Biochemist: A tyrosine in the middle of our target's sequence both packs against the starting binder and hydrogen-bonds to it. The target is a WXG100 family type VII secretion target from Actinomycetota, and its partner is a 90-residue minibinder.

The target sequence is: MAGQIRITPEDMHAQAGNYRKEADNVNNVIHNMDTLLHTLMGEWEGAASRSYNDRYQQLKPGFIQARDLINEIAAALDKTANTLSDTDNAIANGFRG

The starting binder is: SSDKEEEEEEEDEEERERRRARERRKKKNKKDFSELEELMEKAIPRLKEVAKQLEEMEERNDEDDEELKKYVRKLKFIVRDIEDPPKDDD

Computed backbone of the complex, before any changes:
């Protein structure tokens, strides 16, 4: 019954920052995929190049979705932290009244 | 006959240079793909770690986490799709 909230708003904001860093790491992977896919499109020579292109075209959407989702999660954590802070202030003001 | 030999030698040299250029591009392409493969291999465990951290955060919060549960499921699904892309049955 005690400890309904185990993570503080400050911890939520810190985790949001950490997750934005992870999204940046995923974005680096996507950027390198784009760069190499562009290279492959300019150098269509043989079956090996076609095989790499097919593989990366298959994988790239998943990495894009992961990056976008992680950024959404970071924004949601910031919003939740703000809501928790507002609720605490409202309760404190009512108690003082 | 000496003119003929000189022309054949020039053509052979041009073919050798074209072949060397093709080998350099092939070698460079192979190296670039290996680097991307390493980046992807490093990224997948990091994505799994993010999903694990979110799941641990959900366990610390007993309420208000229906959205967080949804995010954990979505991220786990995306990571699974990256590791084992869906197969077309048809």
């Amino acid at each position: 019954m005690a400890g309904q909230i185990r993570i503080t708003p400050e911890d939520m904001h810190a985790q949001a920052g950490n997750y934005r860093k992870e999204a940046d790491n995923v974005n680096n992977v996507i950027h390198n995929m784009d760069t190499l896919l562009h290279t492959l499109m300019g150098e269509w020579e043989g079956a090996a190049s076609r095989s790499y292109n097919d593989r990366y075209q298959q994988l790239k959407p998943g990495f894009i979705q992961a990056r976008d989702l992680i950024n959404e999660i970071a924004a949601a954590l910031d919003k939740t932290a703000n809501t928790l802070s507002d609720t605490d202030n409202a309760i404190a003001n009512g108690f003082r009244g | 006959s000496s003119d003929k030999e000189e022309e054949e030698e020039e053509e052979d040299e041009e073919e050798r240079e074209r072949r060397r250029a093709r080998e350099r591009r092939k070698k460079k392409n192979k190296k670039d793909f290996s680097e991307l493969e390493e980046l992807m291999e490093k990224a997948i465990p990091r994505l799994k770690e993010v999903a694990k951290q979110l799941e641990e955060m959900e366990e610390r919060n007993d309420e208000d986490d229906e959205e967080l549960k949804k995010y954990v499921r979505k991220l786990k699904f995306i990571v699974r799709d990256i590791e084992d892309p869906p197969k077309d049955d048809d």

How do they fit together?

Structural biologist: Every structure and outcome here reflects how a prediction model sees the interface, and none is a laboratory measurement. That tyrosine is target Tyr56, which meets binder Phe33, Leu36 and Met40 and hydrogen-bonds to binder Glu37. Those sit on the binder's first helix, while its second runs along the target from Gln58 to Ala76.

Biochemist: The first round changes the binder by Glu17Gln/Ala43Glu/Asp89Phe. What happens?

Structural biologist: The modelled interaction gets much stronger, and this becomes the current lead. On the first helix, Ala43 only grazes target Val29 and Phe63, whereas Glu43 rests against target Asn25, Val26 and Val29. Its longer side chain may fill enough space to offset the like charge of nearby target Glu22. Positions 17 and 89 make no lasting contact before or after, but with three simultaneous substitutions, none can take sole credit.

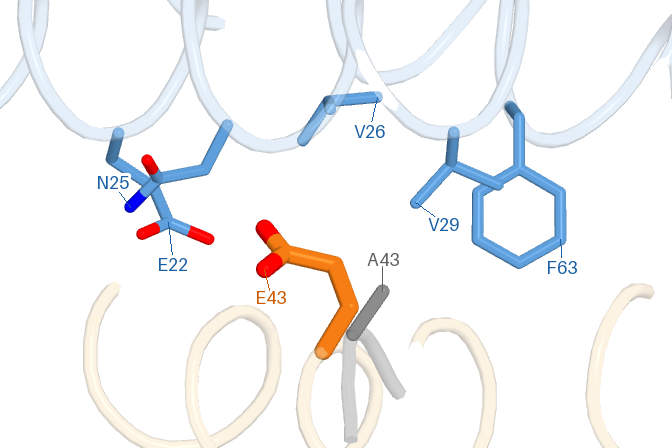
Binder Ala43Glu, with the old side chain gray, the new one orange, and target Glu22, Asn25, Val26, Val29 and Phe63 blue. In every panel, a dashed line is a polar contact in that particular model; the discussion ignores those that don't recur across predictions.

Biochemist: Building on that, what about Leu39Tyr/Ile78Leu?

Structural biologist: That leaves the predicted interaction far weaker, so both are dropped. Tyr39 settles against target Val29, which leucine only brushes. On the second helix, Leu78 keeps target Gln65 and Ala66 but loses Gly62 and Leu69, so isoleucine's shape may fit better. Binder Phe33, Glu37 and Met40 also let go of target Tyr56.

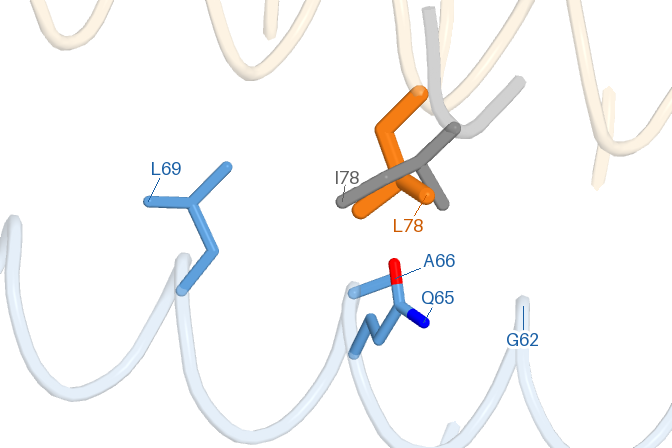
Binder Ile78Leu beside target Gly62, Gln65, Ala66 and Leu69.

Biochemist: And Glu43Lys/Leu47Ala?

Structural biologist: The modelled interaction weakens sharply. In the current lead, Glu43 lies on target Asn25, Val26 and Val29, and Leu47 on target Ala66. The variant cannot be placed reliably, so there are no new contacts to compare. Lysine might seem a natural partner for target Glu22, but its effect cannot be separated from shortening Leu47.

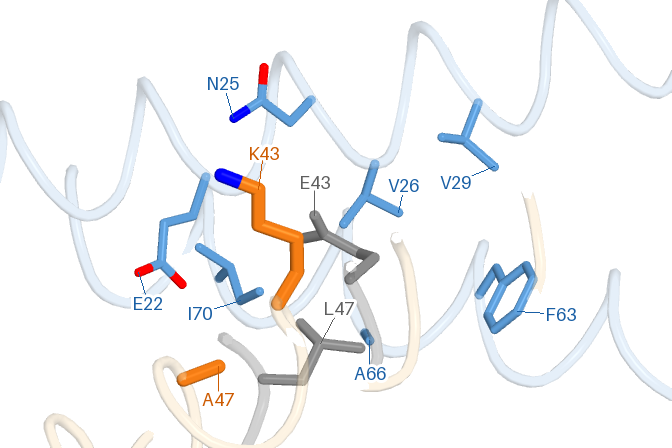
Binder Glu43Lys/Leu47Ala with target residues including Glu22, Val26, Val29 and Ala66.

Biochemist: What does Gln53Ser/Pro86Phe do?

Structural biologist: It strengthens the modelled interaction, and both substitutions join the current lead. Ser53 keeps the hydrogen bond to target Tyr19 while giving up the one to Gln15. Near the end of the second helix, Pro86 hardly reaches target Gln58, but Phe86 lies against target Arg55 and Leu59, with a backbone hydrogen bond to that arginine. A ring covering those side chains is a plausible benefit, though the serine may contribute.

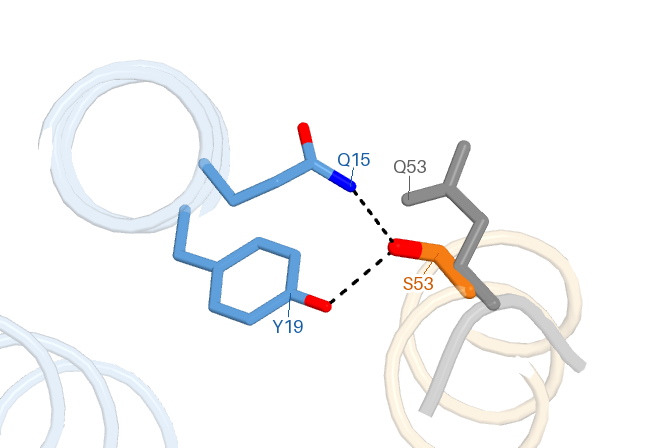
Binder Gln53Ser beside target Gln15 and Tyr19.

Biochemist: How does Phe33Pro/Val50Ile/Asn61His fare?

Structural biologist: The predicted interaction is much weaker, and the lead stands. Phe33 nestles among target Leu36, Leu40, Tyr52 and Tyr56, and proline holds none of them. Ile50 keeps valine's partners, while His61 in the binder's loop newly reaches target Ile7 and Met12. I suspect the proline, which removes a large ring and tends to disrupt helices.

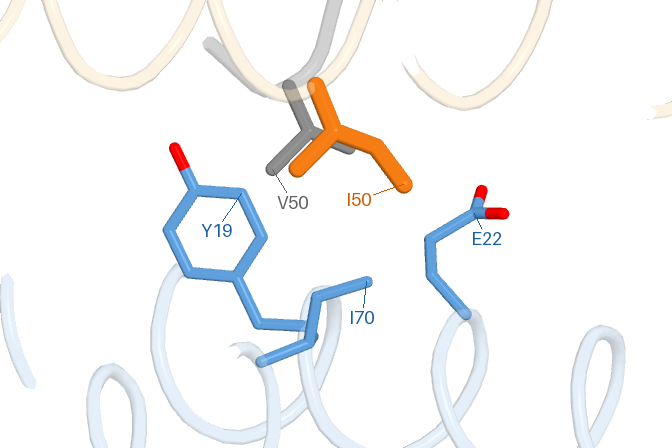
Binder Val50Ile among target Tyr19, Glu22 and Ile70.

Biochemist: What about Val50Ile/Pro85Ile?

Structural biologist: This pair weakens the modelled interaction. Position 50 still touches target Tyr19, Glu22 and Ile70, and position 85 still touches target Gln58 and Leu59, so the local contacts don't explain it. Elsewhere, binder Glu37 loses its salt bridge to target Arg55, perhaps through a shift in seating.

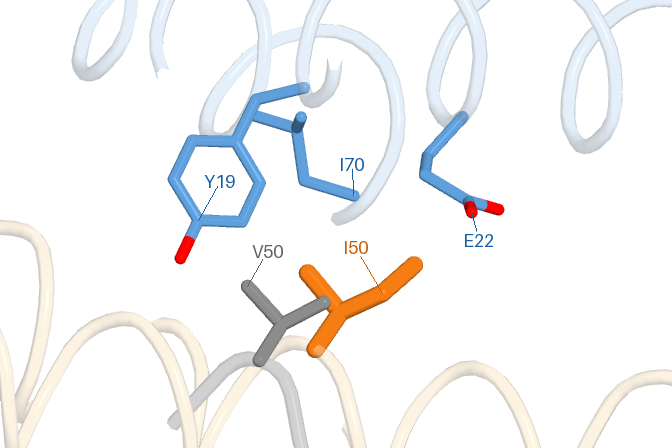
Binder Val50Ile with target Tyr19, Glu22 and Ile70.

Biochemist: And the combination Lys31Arg/Phe33Pro/Asn61His?

Structural biologist: It too gives a weaker predicted interaction. Arg31 gains contacts with target Leu36, Thr39 and Leu40, and His61 with target Met12, where the old residues have none. Pro33 touches target Leu40, Trp44 and Tyr52 but misses Leu36 and Tyr56. Binder Glu37 and Met40 also lose that Tyr56, and the added peripheral contacts apparently don't compensate.

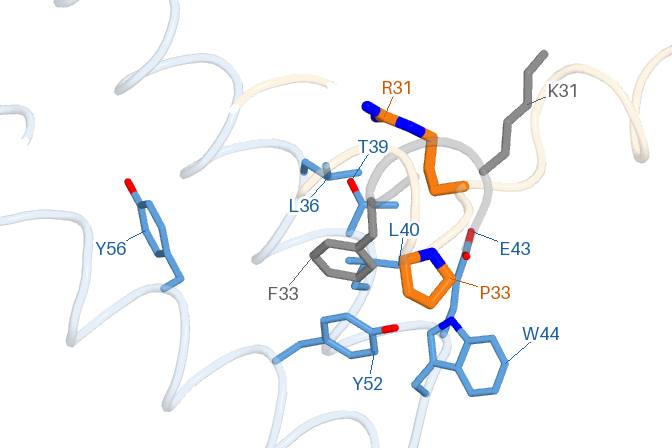
Binder Lys31Arg/Phe33Pro with target residues including Leu36, Thr39, Leu40, Trp44, Tyr52 and Tyr56.

Biochemist: What comes of Lys31Arg/Leu68Ile?

Structural biologist: The modelled interaction is essentially unchanged, so neither is kept. Here position 31 has no stable partner as either lysine or arginine. On the second helix, Ile68 just skims target Leu77, which leucine doesn't reach. Both are conservative changes at the margins.

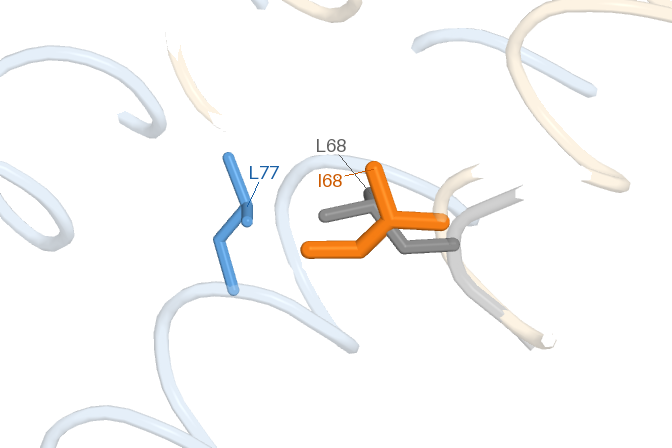
Binder Leu68Ile near target Leu77.

Biochemist: How about Phe33Pro/Met57Tyr/Ile78Thr?

Structural biologist: The modelled interaction gets weaker. Pro33 meets target Trp44 and Tyr52 but gives up Leu36, Leu40 and Tyr56. Late in the first helix, Tyr57 keeps target Ile7 and Leu77 and swaps Gln15 for Met12. The smaller, more polar Thr78 reaches target Gly62 but leaves Leu69. Lost hydrophobic contact is a plausible cause.

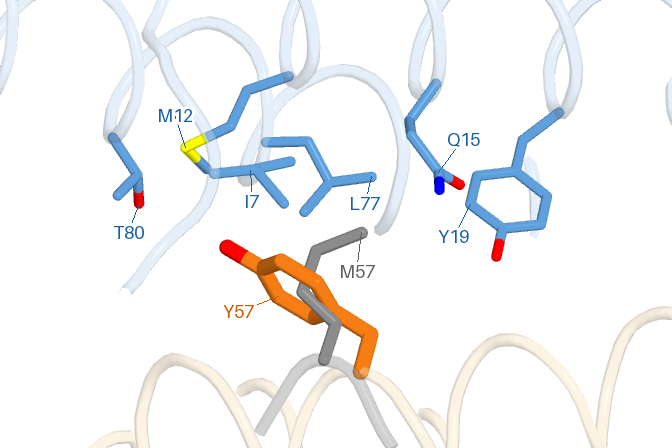
Binder Met57Tyr with target residues including Ile7, Met12, Gln15 and Leu77.

Biochemist: What follows from Phe33Pro/Asp62Gly/Phe89Asn?

Structural biologist: The predicted interaction weakens greatly. Pro33 retains only target Tyr52, and Gly62 in the loop loses aspartate's contact with target Arg6. In the current lead, Phe89 has come to rest on target Ser51 and Arg55, whereas asparagine merely grazes target Gln58. All three shed contacts, so they may share the cost.

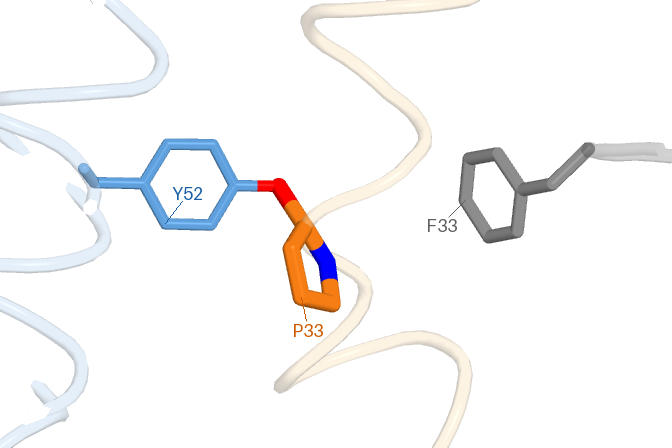
Binder Phe33Pro near target Tyr52, with the old binder laid onto the new pose.

Biochemist: And Lys31Arg/Ile82Ala?

Structural biologist: The computed interaction gets far weaker. Arg31 stays clear of the target. Ile82 on the second helix covers target Gly62 and Phe63, and alanine reaches neither; binder Glu37 also loses its bonds to target Arg55 and Tyr56. Since Lys31Arg is tolerated alongside Leu68Ile, Ile82Ala is the likelier cause. Glycine leaves a hollow on a helix surface, which probably needs a bulky partner to fill it.

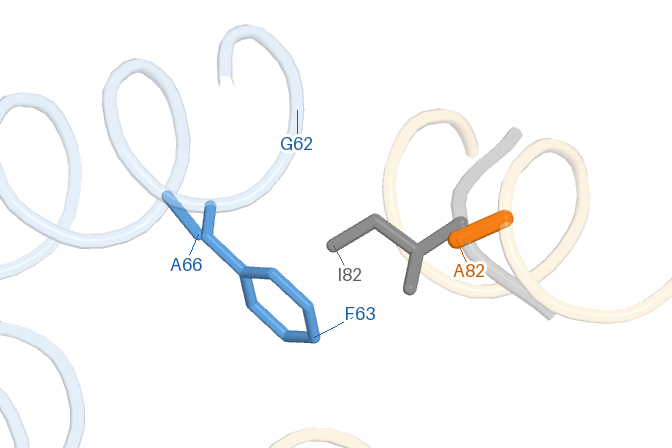
Binder Ile82Ala opposite target Gly62, Phe63 and Ala66.

Biochemist: What does the prediction make of Met40Tyr/Glu43Leu?

Structural biologist: A much weaker modelled interaction results. Met40 spans target Val29, Met33, Tyr56, Leu59 and Phe63, while tyrosine retains only Leu59 and Phe63. A rigid ring may follow this surface less well than flexible methionine. Leu43 removes the like charge near target Glu22 and trades target Asn25 and Val29 for Val26 and Phe63, but binder Leu47 loses target Val26 and Ala66.

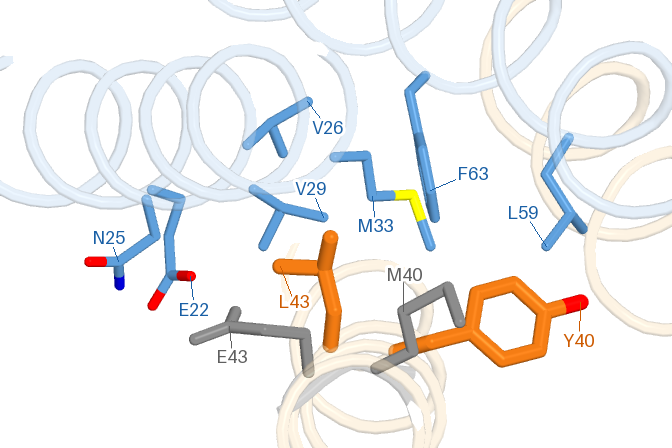
Binder Met40Tyr/Glu43Leu with target residues including Glu22, Val26, Val29, Met33, Leu59 and Phe63.

Biochemist: What happens with Phe33Met/Glu43Tyr/Ile78Met?

Structural biologist: Together they make the modelled interaction far weaker. Tyr43 replaces the like charge with hydrogen bonds to target Glu22, and Met78 keeps isoleucine's partners. However, Met33 loses target Leu36 and Tyr56, and binder Glu37 loses its salt bridge and hydrogen bond. The losses around Tyr56 seem to outweigh the new bonds.

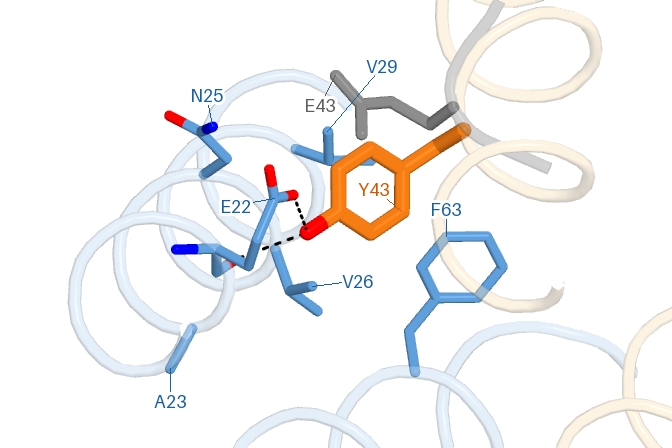
Binder Glu43Tyr with target residues including Glu22, Asn25, Val26 and Val29.

Biochemist: And Ile44Met/Met57Tyr/Ile82Leu?

Structural biologist: The predicted interaction comes out weaker. Position 44 only brushes target Phe63 either way. Tyr57 loses target Gln15, while Leu82 keeps target Gly62 and Phe63 and adds Leu59. Nearby, binder Phe86 comes away from target Arg55, which may cost more than the leucine gains.

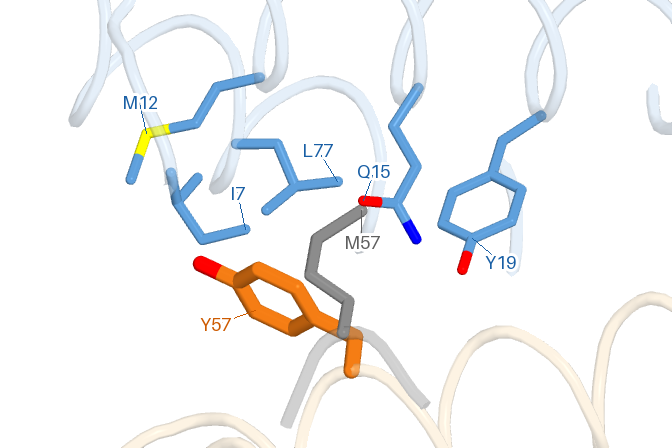
Binder Met57Tyr beside target Ile7, Met12, Gln15, Tyr19 and Leu77.

Biochemist: How does Met40Leu/Val50Leu/Leu54Ile compare?

Structural biologist: It weakens the modelled interaction. Leu40 holds target Met33 and Phe63 but no longer reaches Val29, Tyr56 or Leu59. Leu50 keeps valine's partners, and Ile54 stays against target Tyr19 and Ile73 but lacks the backbone hydrogen bond to Tyr19. All three remain hydrophobic, which suggests that reach and shape matter too.

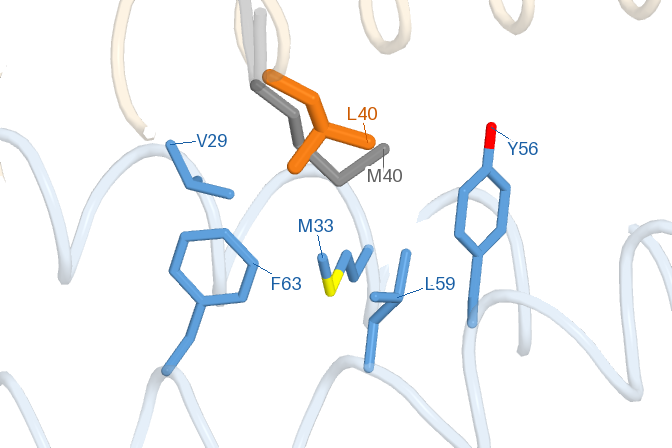
Binder Met40Leu among target Val29, Met33, Tyr56, Leu59 and Phe63.

Biochemist: What about Arg24Val/Arg25Glu?

Structural biologist: The modelled interaction stays about level, and the lead stands. Position 24 makes no lasting contact either way. Arg25 hardly meets target Glu43, while Glu25 lies against it despite their like charges. This stretch of the first helix is probably too peripheral to matter much.

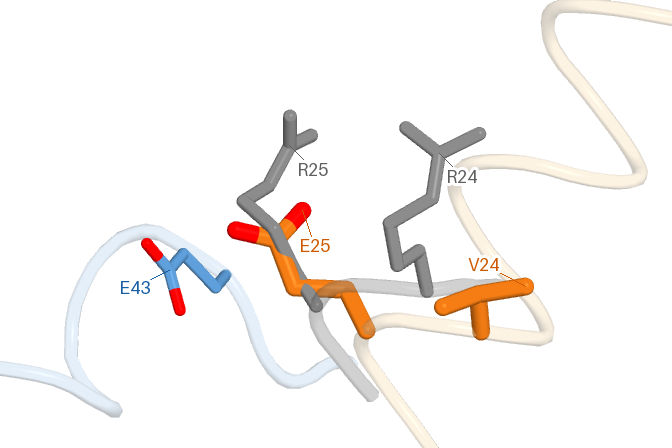
Binder Arg24Val/Arg25Glu near target Glu43.

Biochemist: And Leu39His/Leu75Tyr?

Structural biologist: There is little change in the predicted interaction, so neither is adopted. His39 touches target Val29 as leucine does. On the second helix, Tyr75 adds target Ala66 and Ile73 to Leu69 and Ile70. Meanwhile, binder Leu36 and Glu37 lose their hold on target Tyr56, so gains and losses may cancel.

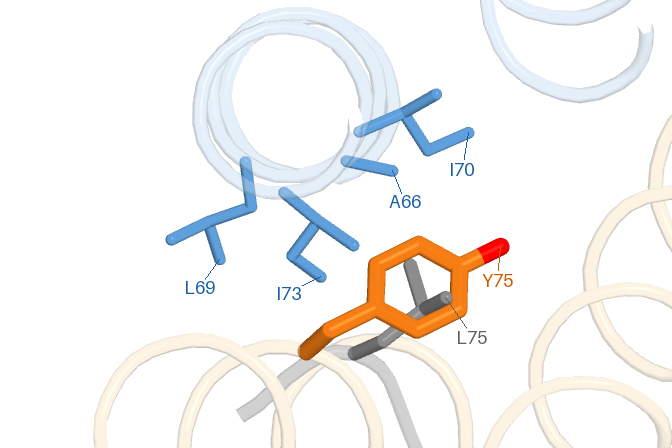
Binder Leu75Tyr among target Ala66, Leu69, Ile70 and Ile73.

Biochemist: Which design comes out best overall?

Structural biologist: The one carrying Glu17Gln/Ala43Glu/Gln53Ser/Pro86Phe/Asp89Phe, from the first and fourth rounds. Its modelled interaction is far stronger than the starting binder's, and its interface is predicted with confidence.

Its sequence is: SSDKEEEEEEEDEEERQRRRARERRKKKNKKDFSELEELMEKEIPRLKEVAKSLEEMEERNDEDDEELKKYVRKLKFIVRDIEDPFKDFD

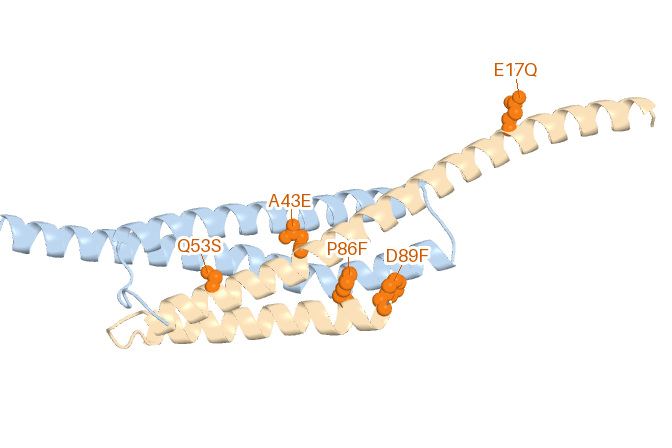
The whole final complex, with the target pale blue, the binder pale orange, and side chains that differ from the start as orange spheres.

Biochemist: So what does this target want from a binder?

Structural biologist: The predictions favor two helices presenting a long, closely fitted hydrophobic face. Around target Tyr56, they favor an aromatic ring at binder position 33, leucine at 36, flexible methionine at 40, and a glutamate at 37 that bonds to target Arg55 and Tyr56. Binder Leu47, Val50, Leu54 and Met57 extend that face, while Tyr71, Leu75, Ile78 and Ile82 cover the target from Gly62 to Ala76. Glutamate at 43, serine at 53 and phenylalanines at 86 and 89 accompany the predicted gains, though no substitution is tested alone.

The predictions disfavor designs with proline at 33, shortened side chains at 47 or 82, or replacements at 40 and 78, even similar ones. Binder positions 24, 25, 31 and 68 look tolerant, and 75 seems to accept a ring. Above all, they favor keeping the contacts around target Tyr56, since no design that trades them for contacts elsewhere comes out ahead.